A helical minibinder against a putative tick serine proteinase inhibitor

The starting design was a 64-residue minibinder that laid two helices against a putative serine proteinase inhibitor from Hyalomma excavatum. All structures and outcomes described here were computed, not measured, with binding judged from a model of the interface.

Target sequence: MARDVITLIASYTLMTLVLTEQRAANVNGNTDSKPTCETPVGELDGDPETTDNDLRYIYNGKNCTSVLVKPERFNETYPDRISCIKECSQGQDTTSCTNRPPDACSKDKGQDEDPNTCENLFGDGGPYVAYYYNATLGVCKEYCVCEDPEDRNEQTNFFNLDEFCDYRCRGYKEFKEAQAVQIETSAS

Starting design: NKHNKQVIKYWFYKLLSRVEELLELKKNATTEEEKENVKRQLKKLPKYWKDLEFEIKIMIKESE

The two are predicted to dock like this:
């Protein structure tokens, strides 16, 4: 039954997003080689059915973009979006990490930013826990929302999952702090 | 492009694996706390799908 499989896949495809959490862990950069801003040539892609590949970033001449990388090619790629942008594509849009998030649930409904007052975590129609990146603190923050943003785009600071918030914005504060230090030392 | 196809497959297989894991946890849940936790995680599924669809859209745009 093709419809039953599609329904099952639609239900199931939402759940593997939790598994991307292990993907967001940043390594301490303990490799001897460093990726370059040249697009790697040759067979780069890992087999999605195996467990030894990793979701990484490359510069394609215009943007940093994600790619599934086989293990022998890890050192040619960046481990996260911000590290690639920092090295290769500093004009690429990072405003999803700095823009004001969509409004939390209204105060007249008794909601605050405290996620413990979201009684209906993932409940049917009540407030639910979502995430935004706080660039001042350098972390993804929980907050209660009433509904998905209507006009969500690549500049919206809103994520239903903390893993996608981390995936998009991890390292942003440190990148901007390092960038500020570079400007100051160059000016002196 | 070819990279995008592999990334989409990767997320699909990870999502399928997590769903299988949650179904196994549902089957094996014995306490009310365990049952309620699985119920909460299953209710997360539509929100997780929305983030995945959104990331795929952005990835395609960035890879252009």
């Amino acid at each position: 039954m093709a419809r039953d499989v599609i329904t099952l896949i639609a239900s199931y495809t939402l759940m593997t997003l939790v598994l991307t959490e292990q993907r967001a862990a940043n390594v301490n950069g303990n490799t001897d080689s460093k990726p370059t801003c040249e697009t790697p040539v040759g067979e780069l892609d890992g087999d999605p059915e195996t467990t030894d590949n990793d979701l990484r970033y490359i510069y394609n001449g215009k943007n940093c973009t994600s790619v599934l990388v086989k293990p022998e090619r890890f050192n040619e790629t960046y481990p996260d979006r911000i590290s690639c942008i920092k090295e290769c594509s500093q004009g690429q849009d990072t405003t999803s990490c700095t823009n004001r998030p969509p409004d939390a649930c209204s105060k007249d409904k008794g909601q605050d930013e405290d996620p413990n007052t979201c009684e209906n975590l993932f409940g049917d129609g009540g407030p639910y826990v979502a995430y935004y990146y706080n660039a001042t603190l350098g972390v993804c923050k929980e907050y209660c929302v009433c509904e998905d943003p209507e006009d969500r785009n690549e500049q919206t600071n809103f994520f239903n999952l903390d893993e996608f918030c981390d995936y998009r914005c991890r390292g942003y504060k440190e990148f901007k702090e390092a960038q500020a230090v570079q400007i100051e030392t160059s000016a002196s | 492009n070819k990279h995008n196809k592999q990334v989409i497959k990767y997320w699909f297989y990870k999502l399928l694996s997590r769903v299988e894991e949650l179904l196994e946890l549902k089957k094996n849940a014995t306490t009310e706390e365990e049952k309620e936790n699985v119920k909460r995680q299953l209710k997360k599924l539509p929100k997780y799908w929305k983030d995945l669809e959104f990331e795929i859209k952005i990835m395609i745009k960035e890879s252009e």

The binder's first helix rested His3, Val7, Tyr10 and Trp11 on a largely hydrophobic target surface that included Leu55, Val67 and Leu68. Its second helix crossed a more charged region, where Lys47, Asp51, Glu55, Lys61 and Glu62 formed salt bridges with the target's Asp148, Arg152, Arg168, Glu154 and Arg81, respectively. Each round altered the binder and compared it with the parent, the best design up to that point.

Round 1. The changes were K47R and E55L. Lys47 had lain against the target's Tyr128 and Asn160 while pairing with Asp148, and Glu55 against Phe164 and Tyr167 while pairing with Arg168. Predicted binding was essentially unchanged, and the parent was kept. In a shifted pose, arginine reproduced the lysine's contacts, and leucine kept the aromatic packing without the salt bridge. Covering those rings may have mattered more than carrying a charge.

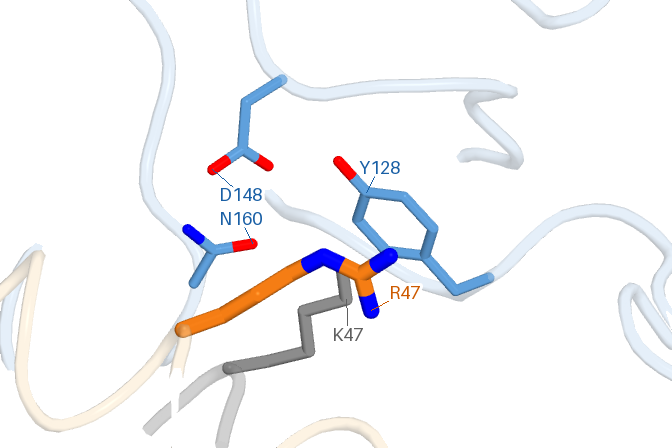
K47R beside the target's Tyr128, Asp148 and Asn160, with the old side chain gray, the new one orange and target residues blue. Each close-up shows one of several predicted models, with close polar atoms joined by dashes; the text goes by what most predictions agree on, which may be fewer bonds.

Round 2. L15F and V19H replaced first-helix residues that had no persistent contact with the target. The calculation showed no clear preference, so the parent stood. The pose shifted, but neither new ring found a lasting partner, which probably explained the indifference.

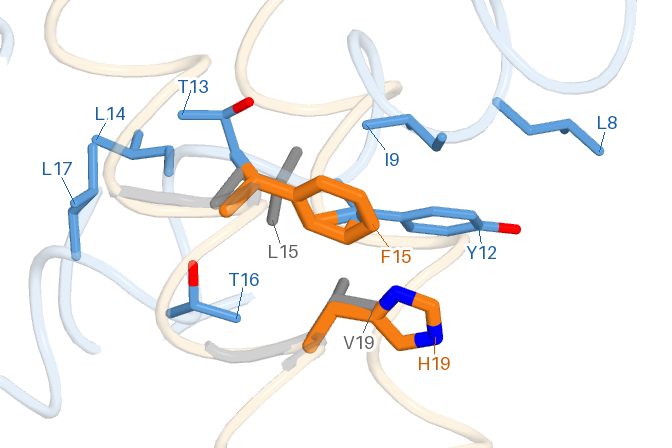
L15F and V19H with nearby target residues, including Ile9, Tyr12 and Thr16.

Round 3. H3R and N4L altered the start of the first helix. His3 had touched the target's Leu44, Asp45 and Val67 and hydrogen-bonded to Asp45, whereas Asn4 had no steady partner. The variant was predicted to bind more tightly and became the parent. Arg3 still lay on Leu44 and Val67 but now hydrogen-bonded to the backbone of Pro40 and Gly42; Leu4 stayed free. The pose also adjusted, bringing the binder's Trp11 against the target's Glu163 and its Arg18 into a salt bridge with Asp162. This reseating may have helped, but the gain could not be assigned to either change alone.

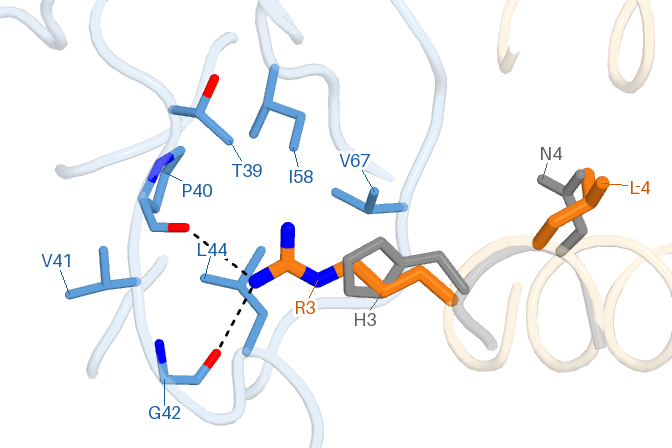
H3R and N4L near the target's Pro40, Gly42, Leu44 and Val67.

Round 4. S17L changed a residue with no regular target contact, and L52A shortened one that rested on the target's Phe164. Predicted affinity decreased, and both were dropped. Leu17 found no partner, Ala52 only grazed Phe164, and the shifted binder lost the packing of its Arg3. Poorer coverage of the aromatic ring was a plausible cause.

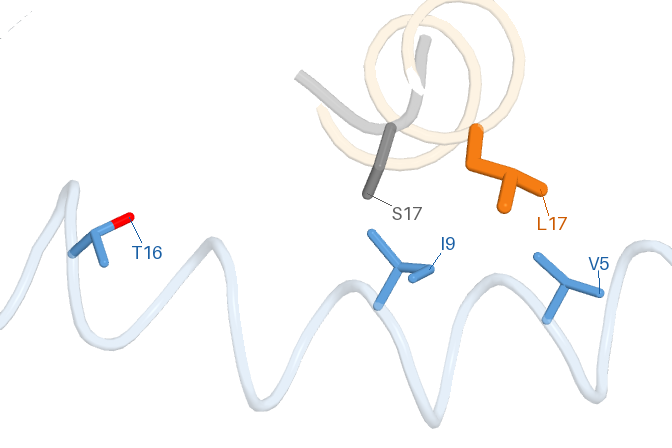
S17L with the target's Val5, Ile9 and Thr16.

Round 5. V19E and F54V came next. In this parent Val19 touched the target's Ile9, and Phe54 lay on Arg152 and Asn153. Predicted binding was improved, and both changes were carried forward. Glu19 had no steady contact, while Val54 kept only Arg152. As the pose shifted, the binder's Ile58 reached the target's Asn153 and its Tyr48 reached Asn160, though some polar contacts elsewhere were lost. A smaller side chain may have let the helix settle against this polar loop, but its effect was not separated from that of V19E.

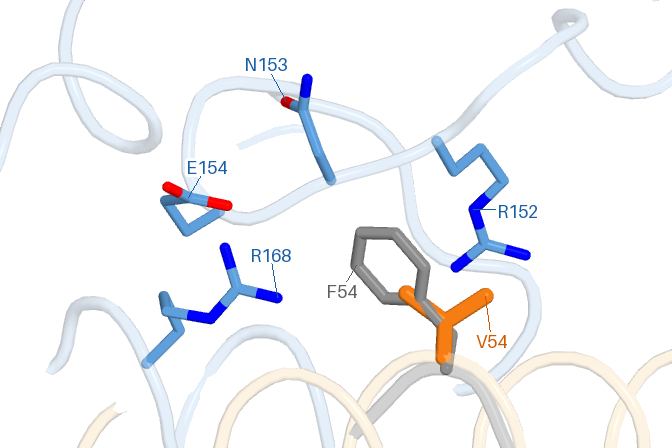
F54V beside the target's Arg152, Asn153, Glu154 and Arg168.

Round 6. The changes were L15I, at a residue that brushed the target's Leu161, and I60E, at one without a steady contact. Predicted affinity stayed about level, and neither was retained. Ile15 skimmed Leu161 and Phe164, and Glu60 remained unengaged. Both positions appeared peripheral, and new salt bridges elsewhere brought no evident benefit.

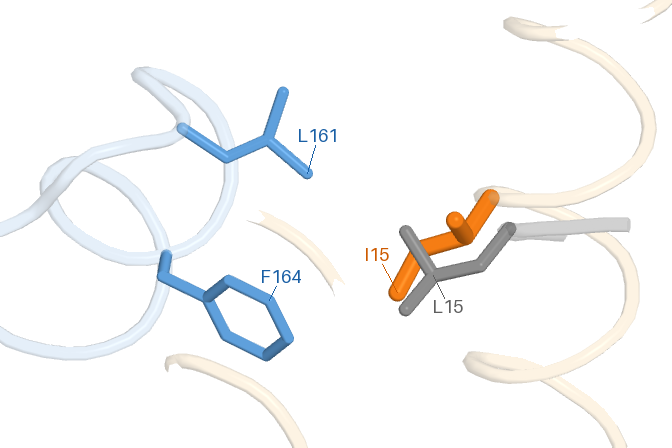
L15I near the target's Leu161 and Phe164.

Round 7. R3F replaced the arginine that bonded to the target's Pro40 and Gly42 backbone and lay on Leu44 and Val67. K50E reversed a charge lightly touching Asp148 and Arg152. The variant was expected to bind about as well as the parent, which was kept. Phe3 preserved the packing without the hydrogen bonds, and Glu50 sat near the like-charged Asp148. Those hydrogen bonds therefore seemed dispensable, and unlikely by themselves to explain the gain in round 3.

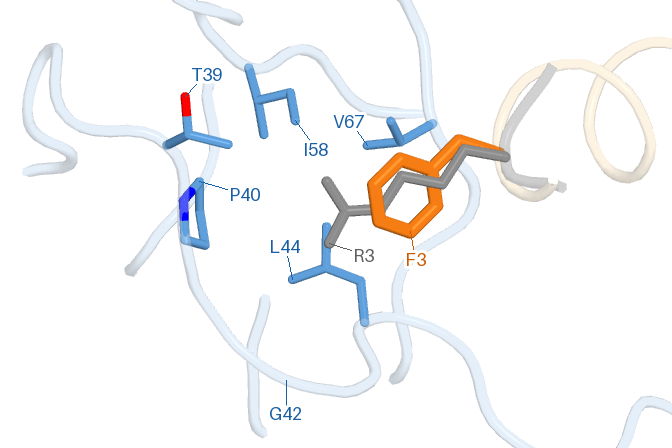
R3F among the target's Pro40, Gly42, Leu44 and Val67.

Round 8. R40Q and K47L removed two positive charges. Arg40 had paired with the target's Glu119, and Lys47 with Asp148 while lying on Tyr128 and Asn160. Predicted binding hardly moved, leaving the parent in place. Gln40 hydrogen-bonded to the backbone of Gly123, and Leu47 kept the packing while its backbone bonded to Asn160. Since lysine, arginine and leucine were all tolerated at position 47, their aliphatic portions probably did the useful work.

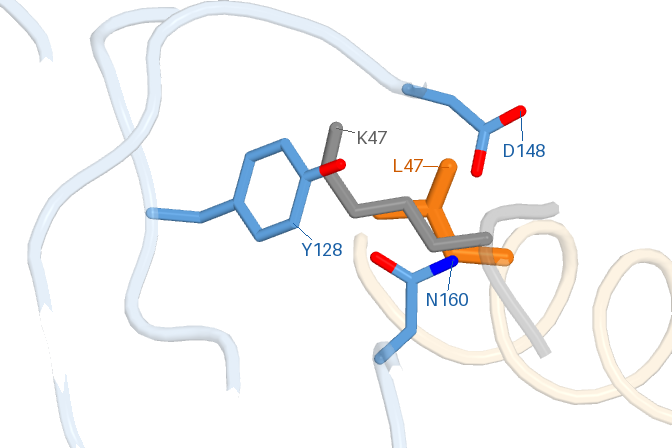
K47L beside the target's Tyr128, Asp148 and Asn160.

Round 9. D51V and E62A replaced two acidic residues. Asp51 had paired with the target's Arg152, hydrogen-bonded to the Asn160 side chain and the backbone of Asn160 and Leu161, and touched Phe164. Glu62 had paired with Arg81 and hydrogen-bonded to Gln92, while its backbone bonded to Asn60 and Asn63. The variant was strongly disfavored by the calculation and discarded. The binder took a different pose in which neither new residue held the target. Nonpolar side chains could not supply these polar networks, though either loss might have dominated.

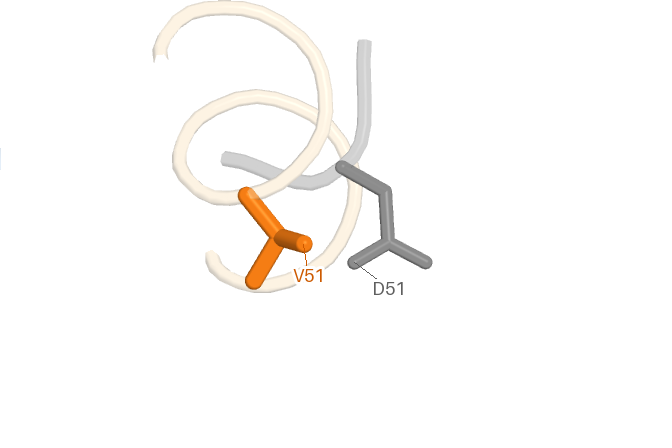
D51V, with the parent superposed and no target residue near enough to draw.

Round 10. Y10P and Y48L replaced tyrosines, the first lying on the target's Leu55 and Leu68, the second on Asn160 and Leu161. This variant was predicted to bind more weakly and was set aside. Pro10 made no steady contact, Leu48 lay on Leu161 and Phe164, and the binder's Arg3 lost its hydrogen bonds as the pose shifted. Proline was the likelier culprit, since it both removed a broad packing surface and tends to disrupt helices.

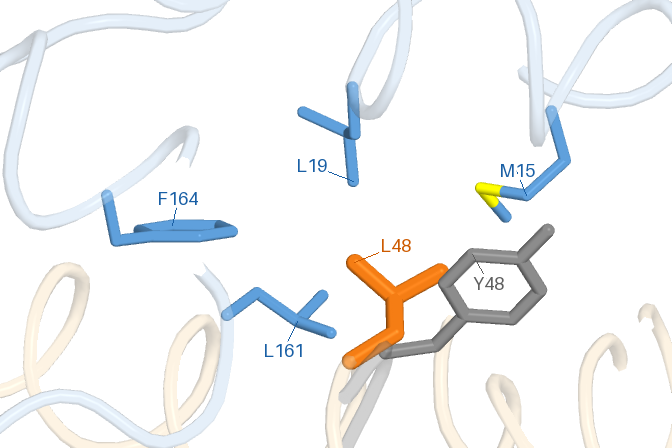
Y48L with the target's Met15, Leu19, Leu161 and Phe164.

Round 11. D51W put a large ring in place of the aspartate bonded to the target's Arg152, Asn160 and Leu161, and K61H replaced the lysine paired with Glu154. Predicted affinity fell sharply, so the parent remained. The binder lay differently, with neither new residue engaged. Tryptophan probably could neither fit the aspartate's site nor satisfy its partners, and the lost Lys61 bridge may have added to the cost.

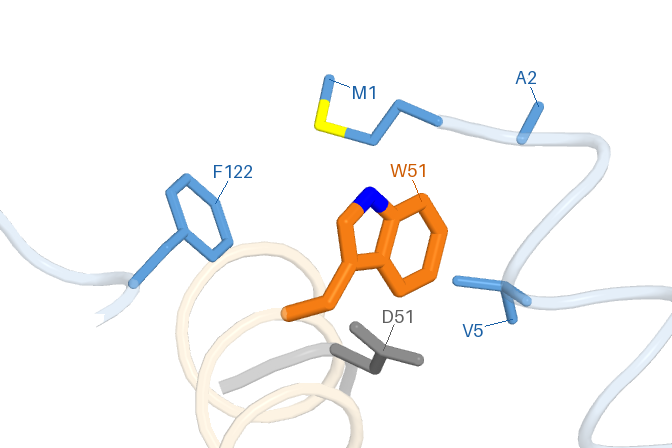
D51W with the target's Met1, Ala2, Val5 and Phe122.

Round 12. K44E reversed the charge of a lysine hydrogen-bonded to the backbone of the target's Val129, and E64Q neutralized the terminal residue, which just reached the target's Lys62. The result was expected to be a much weaker binder and was not kept. In a shifted pose, Glu44 lay on Leu121, while Gln64 still only brushed that lysine. Glutamate cannot donate a hydrogen bond to a backbone carbonyl and may have been repelled by this acid-rich target, but the contacts did not fully explain so large a loss.

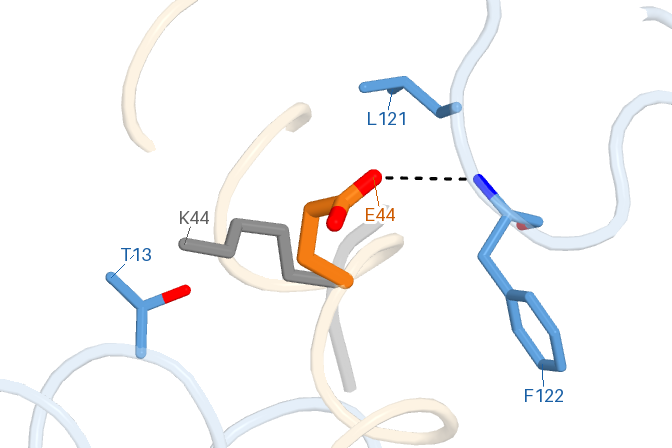
K44E near the target's Thr13, Leu121 and Phe122.

Round 13. The changes were E55S and E62L. Glu55 had covered the target's Phe164 and Tyr167 and paired with Arg168, while Glu62 had engaged Arg81, Gln92, Asn60 and Asn63. Predicted binding was greatly reduced, and both were rejected. The binder adopted another pose, leaving both new residues without steady contacts. Unlike the leucine of round 1, serine was probably too short to cover the rings, and leucine at 62 could not pair with Arg81.

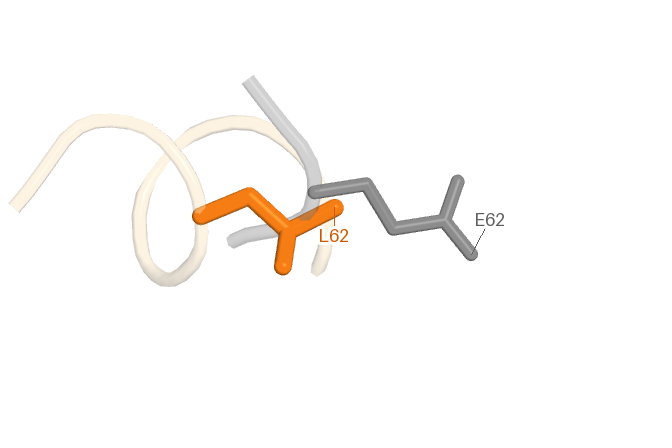
E62L, with the parent superposed and no target residue within drawing range.

Round 14. D51S shortened the aspartate bonded to the target's Arg152, Asn160 and Leu161, and V54K replaced the valine resting on that same arginine. The calculation heavily disfavored the pair, and the parent was retained. No reliable pose emerged, so new contacts could not be described. Removing a negative charge while adding a positive one beside Arg152 plausibly turned attraction into repulsion.

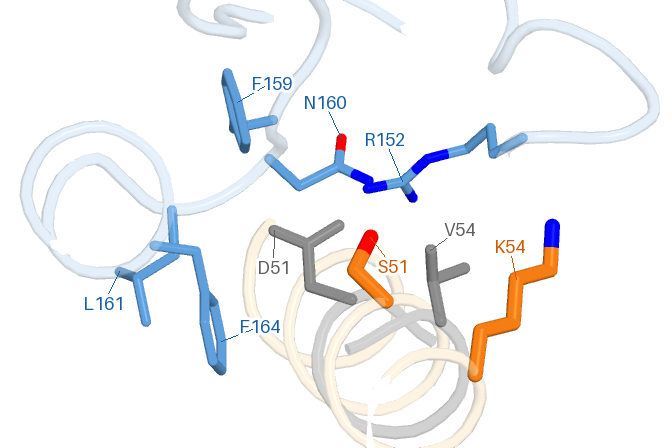
D51S and V54K placed on the parent's pose, near the target's Arg152, Asn160, Leu161 and Phe164.

Round 15. K61L replaced the partner of the target's Glu154, and S63P a serine in slight contact with Asn60 and Thr65. Predicted affinity decreased, and neither change went forward. In a different pose, Leu61 merely grazed the target's Arg3 and Thr7, and Pro63 had no lasting contact. The missing salt bridge, or distortion of the helix end by proline, could have been responsible.

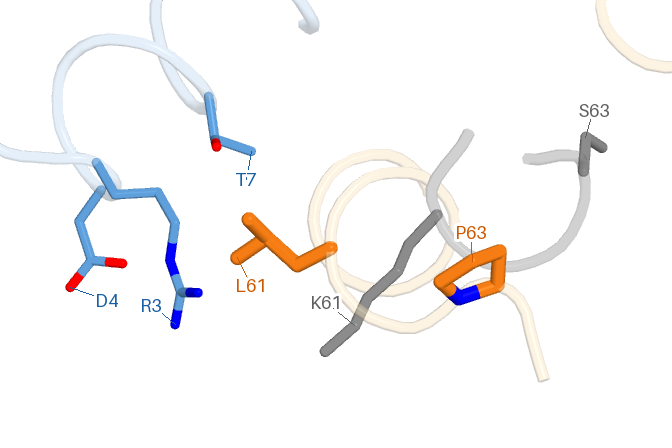
K61L and S63P with the target's Arg3, Asp4 and Thr7.

Round 16. K43R and E64W altered residues in marginal contact with the target's Gly123 and Lys62, respectively. The variant was predicted to bind far more weakly and was discarded. The binder changed pose, with Arg43 against Gly123 and Trp64 unengaged. The parent's slight contacts here did not explain the loss, although round 12 had also removed the charge of Glu64.

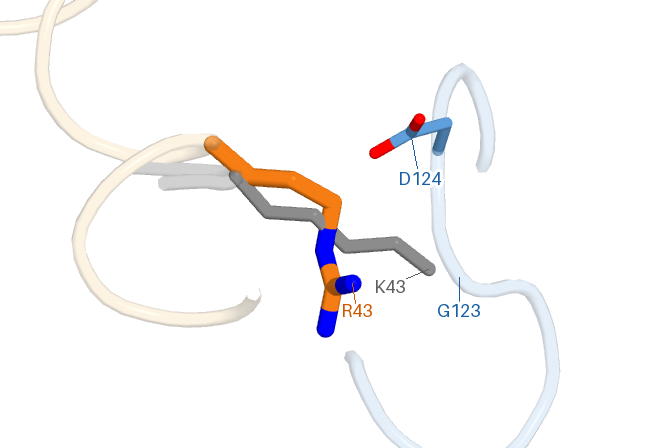
K43R beside the target's Gly123 and Asp124.

Round 17. D51E lengthened the acid bonded to the target's Arg152, Asn160 and Leu161, and L52F enlarged the residue resting on Phe164. Predicted binding was reduced, and the parent stayed. Glu51 kept the salt bridge and the bonds to Asn160 but lost the one to Leu161, while Phe52 came away from Phe164 as the pose shifted. The retained charge may explain why this variant suffered less than the others at position 51, while the bulkier pair apparently fitted less well.

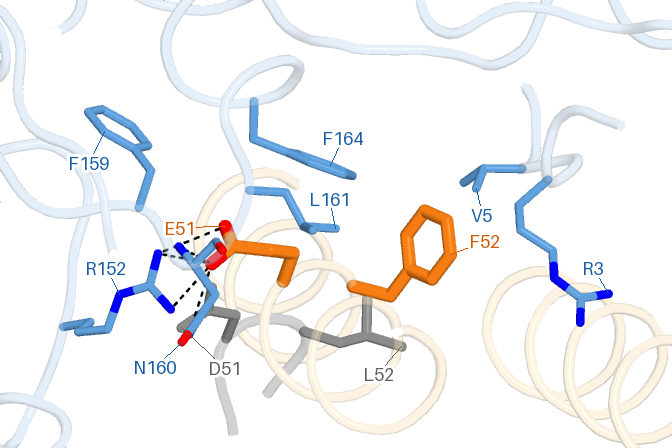
D51E and L52F near the target's Arg152, Asn160, Leu161 and Phe164.

The best design overall was that of round 5, carrying H3R, N4L, V19E and F54V. It had a confidently modelled interface and was predicted to bind much more tightly than the starting design.

Final design: NKRLKQVIKYWFYKLLSREEELLELKKNATTEEEKENVKRQLKKLPKYWKDLEVEIKIMIKESE

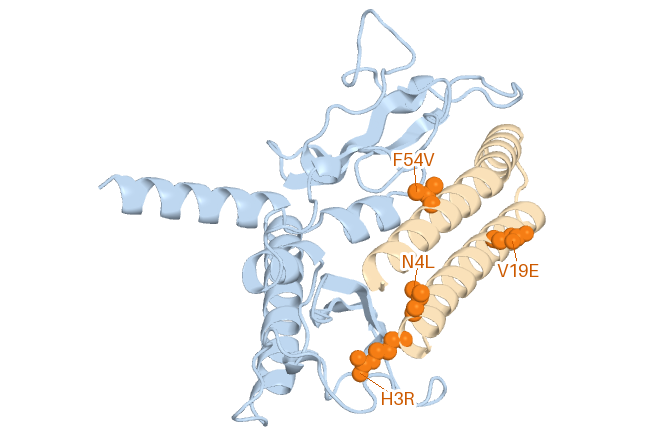
The final complex, with the target pale blue, the binder pale orange and side chains that differ from the start as orange spheres.

For this target, the predictions favored two acidic anchors on the binder's second helix: Asp51, set against the target's Arg152 and the Asn160–Leu161 backbone, and Glu62, facing Arg81 and Gln92. Every variant that replaced either was disfavored, although each also carried another change. Between them, the preferred arrangement had a compact valine at 54, leucine at 52, and a side chain at 55 long enough to cover the target's Phe164 and Tyr167. Lysines at 44 and 61 and glutamate at 64 also appeared worth keeping.

On the first helix, the favored design packed Val7, Tyr10 and Trp11 around the target's Leu55, with a large side chain at 3, arginine or phenylalanine, on Leu44 and Val67. Charge seemed optional at binder positions 3, 40, 47, 50 and 55. The calculations argued against proline in either helix, a neutral or larger residue at 51, a nonpolar one at 62, and charges that match the target nearby, such as lysine beside Arg152, though glutamate at the peripheral position 50 was tolerated.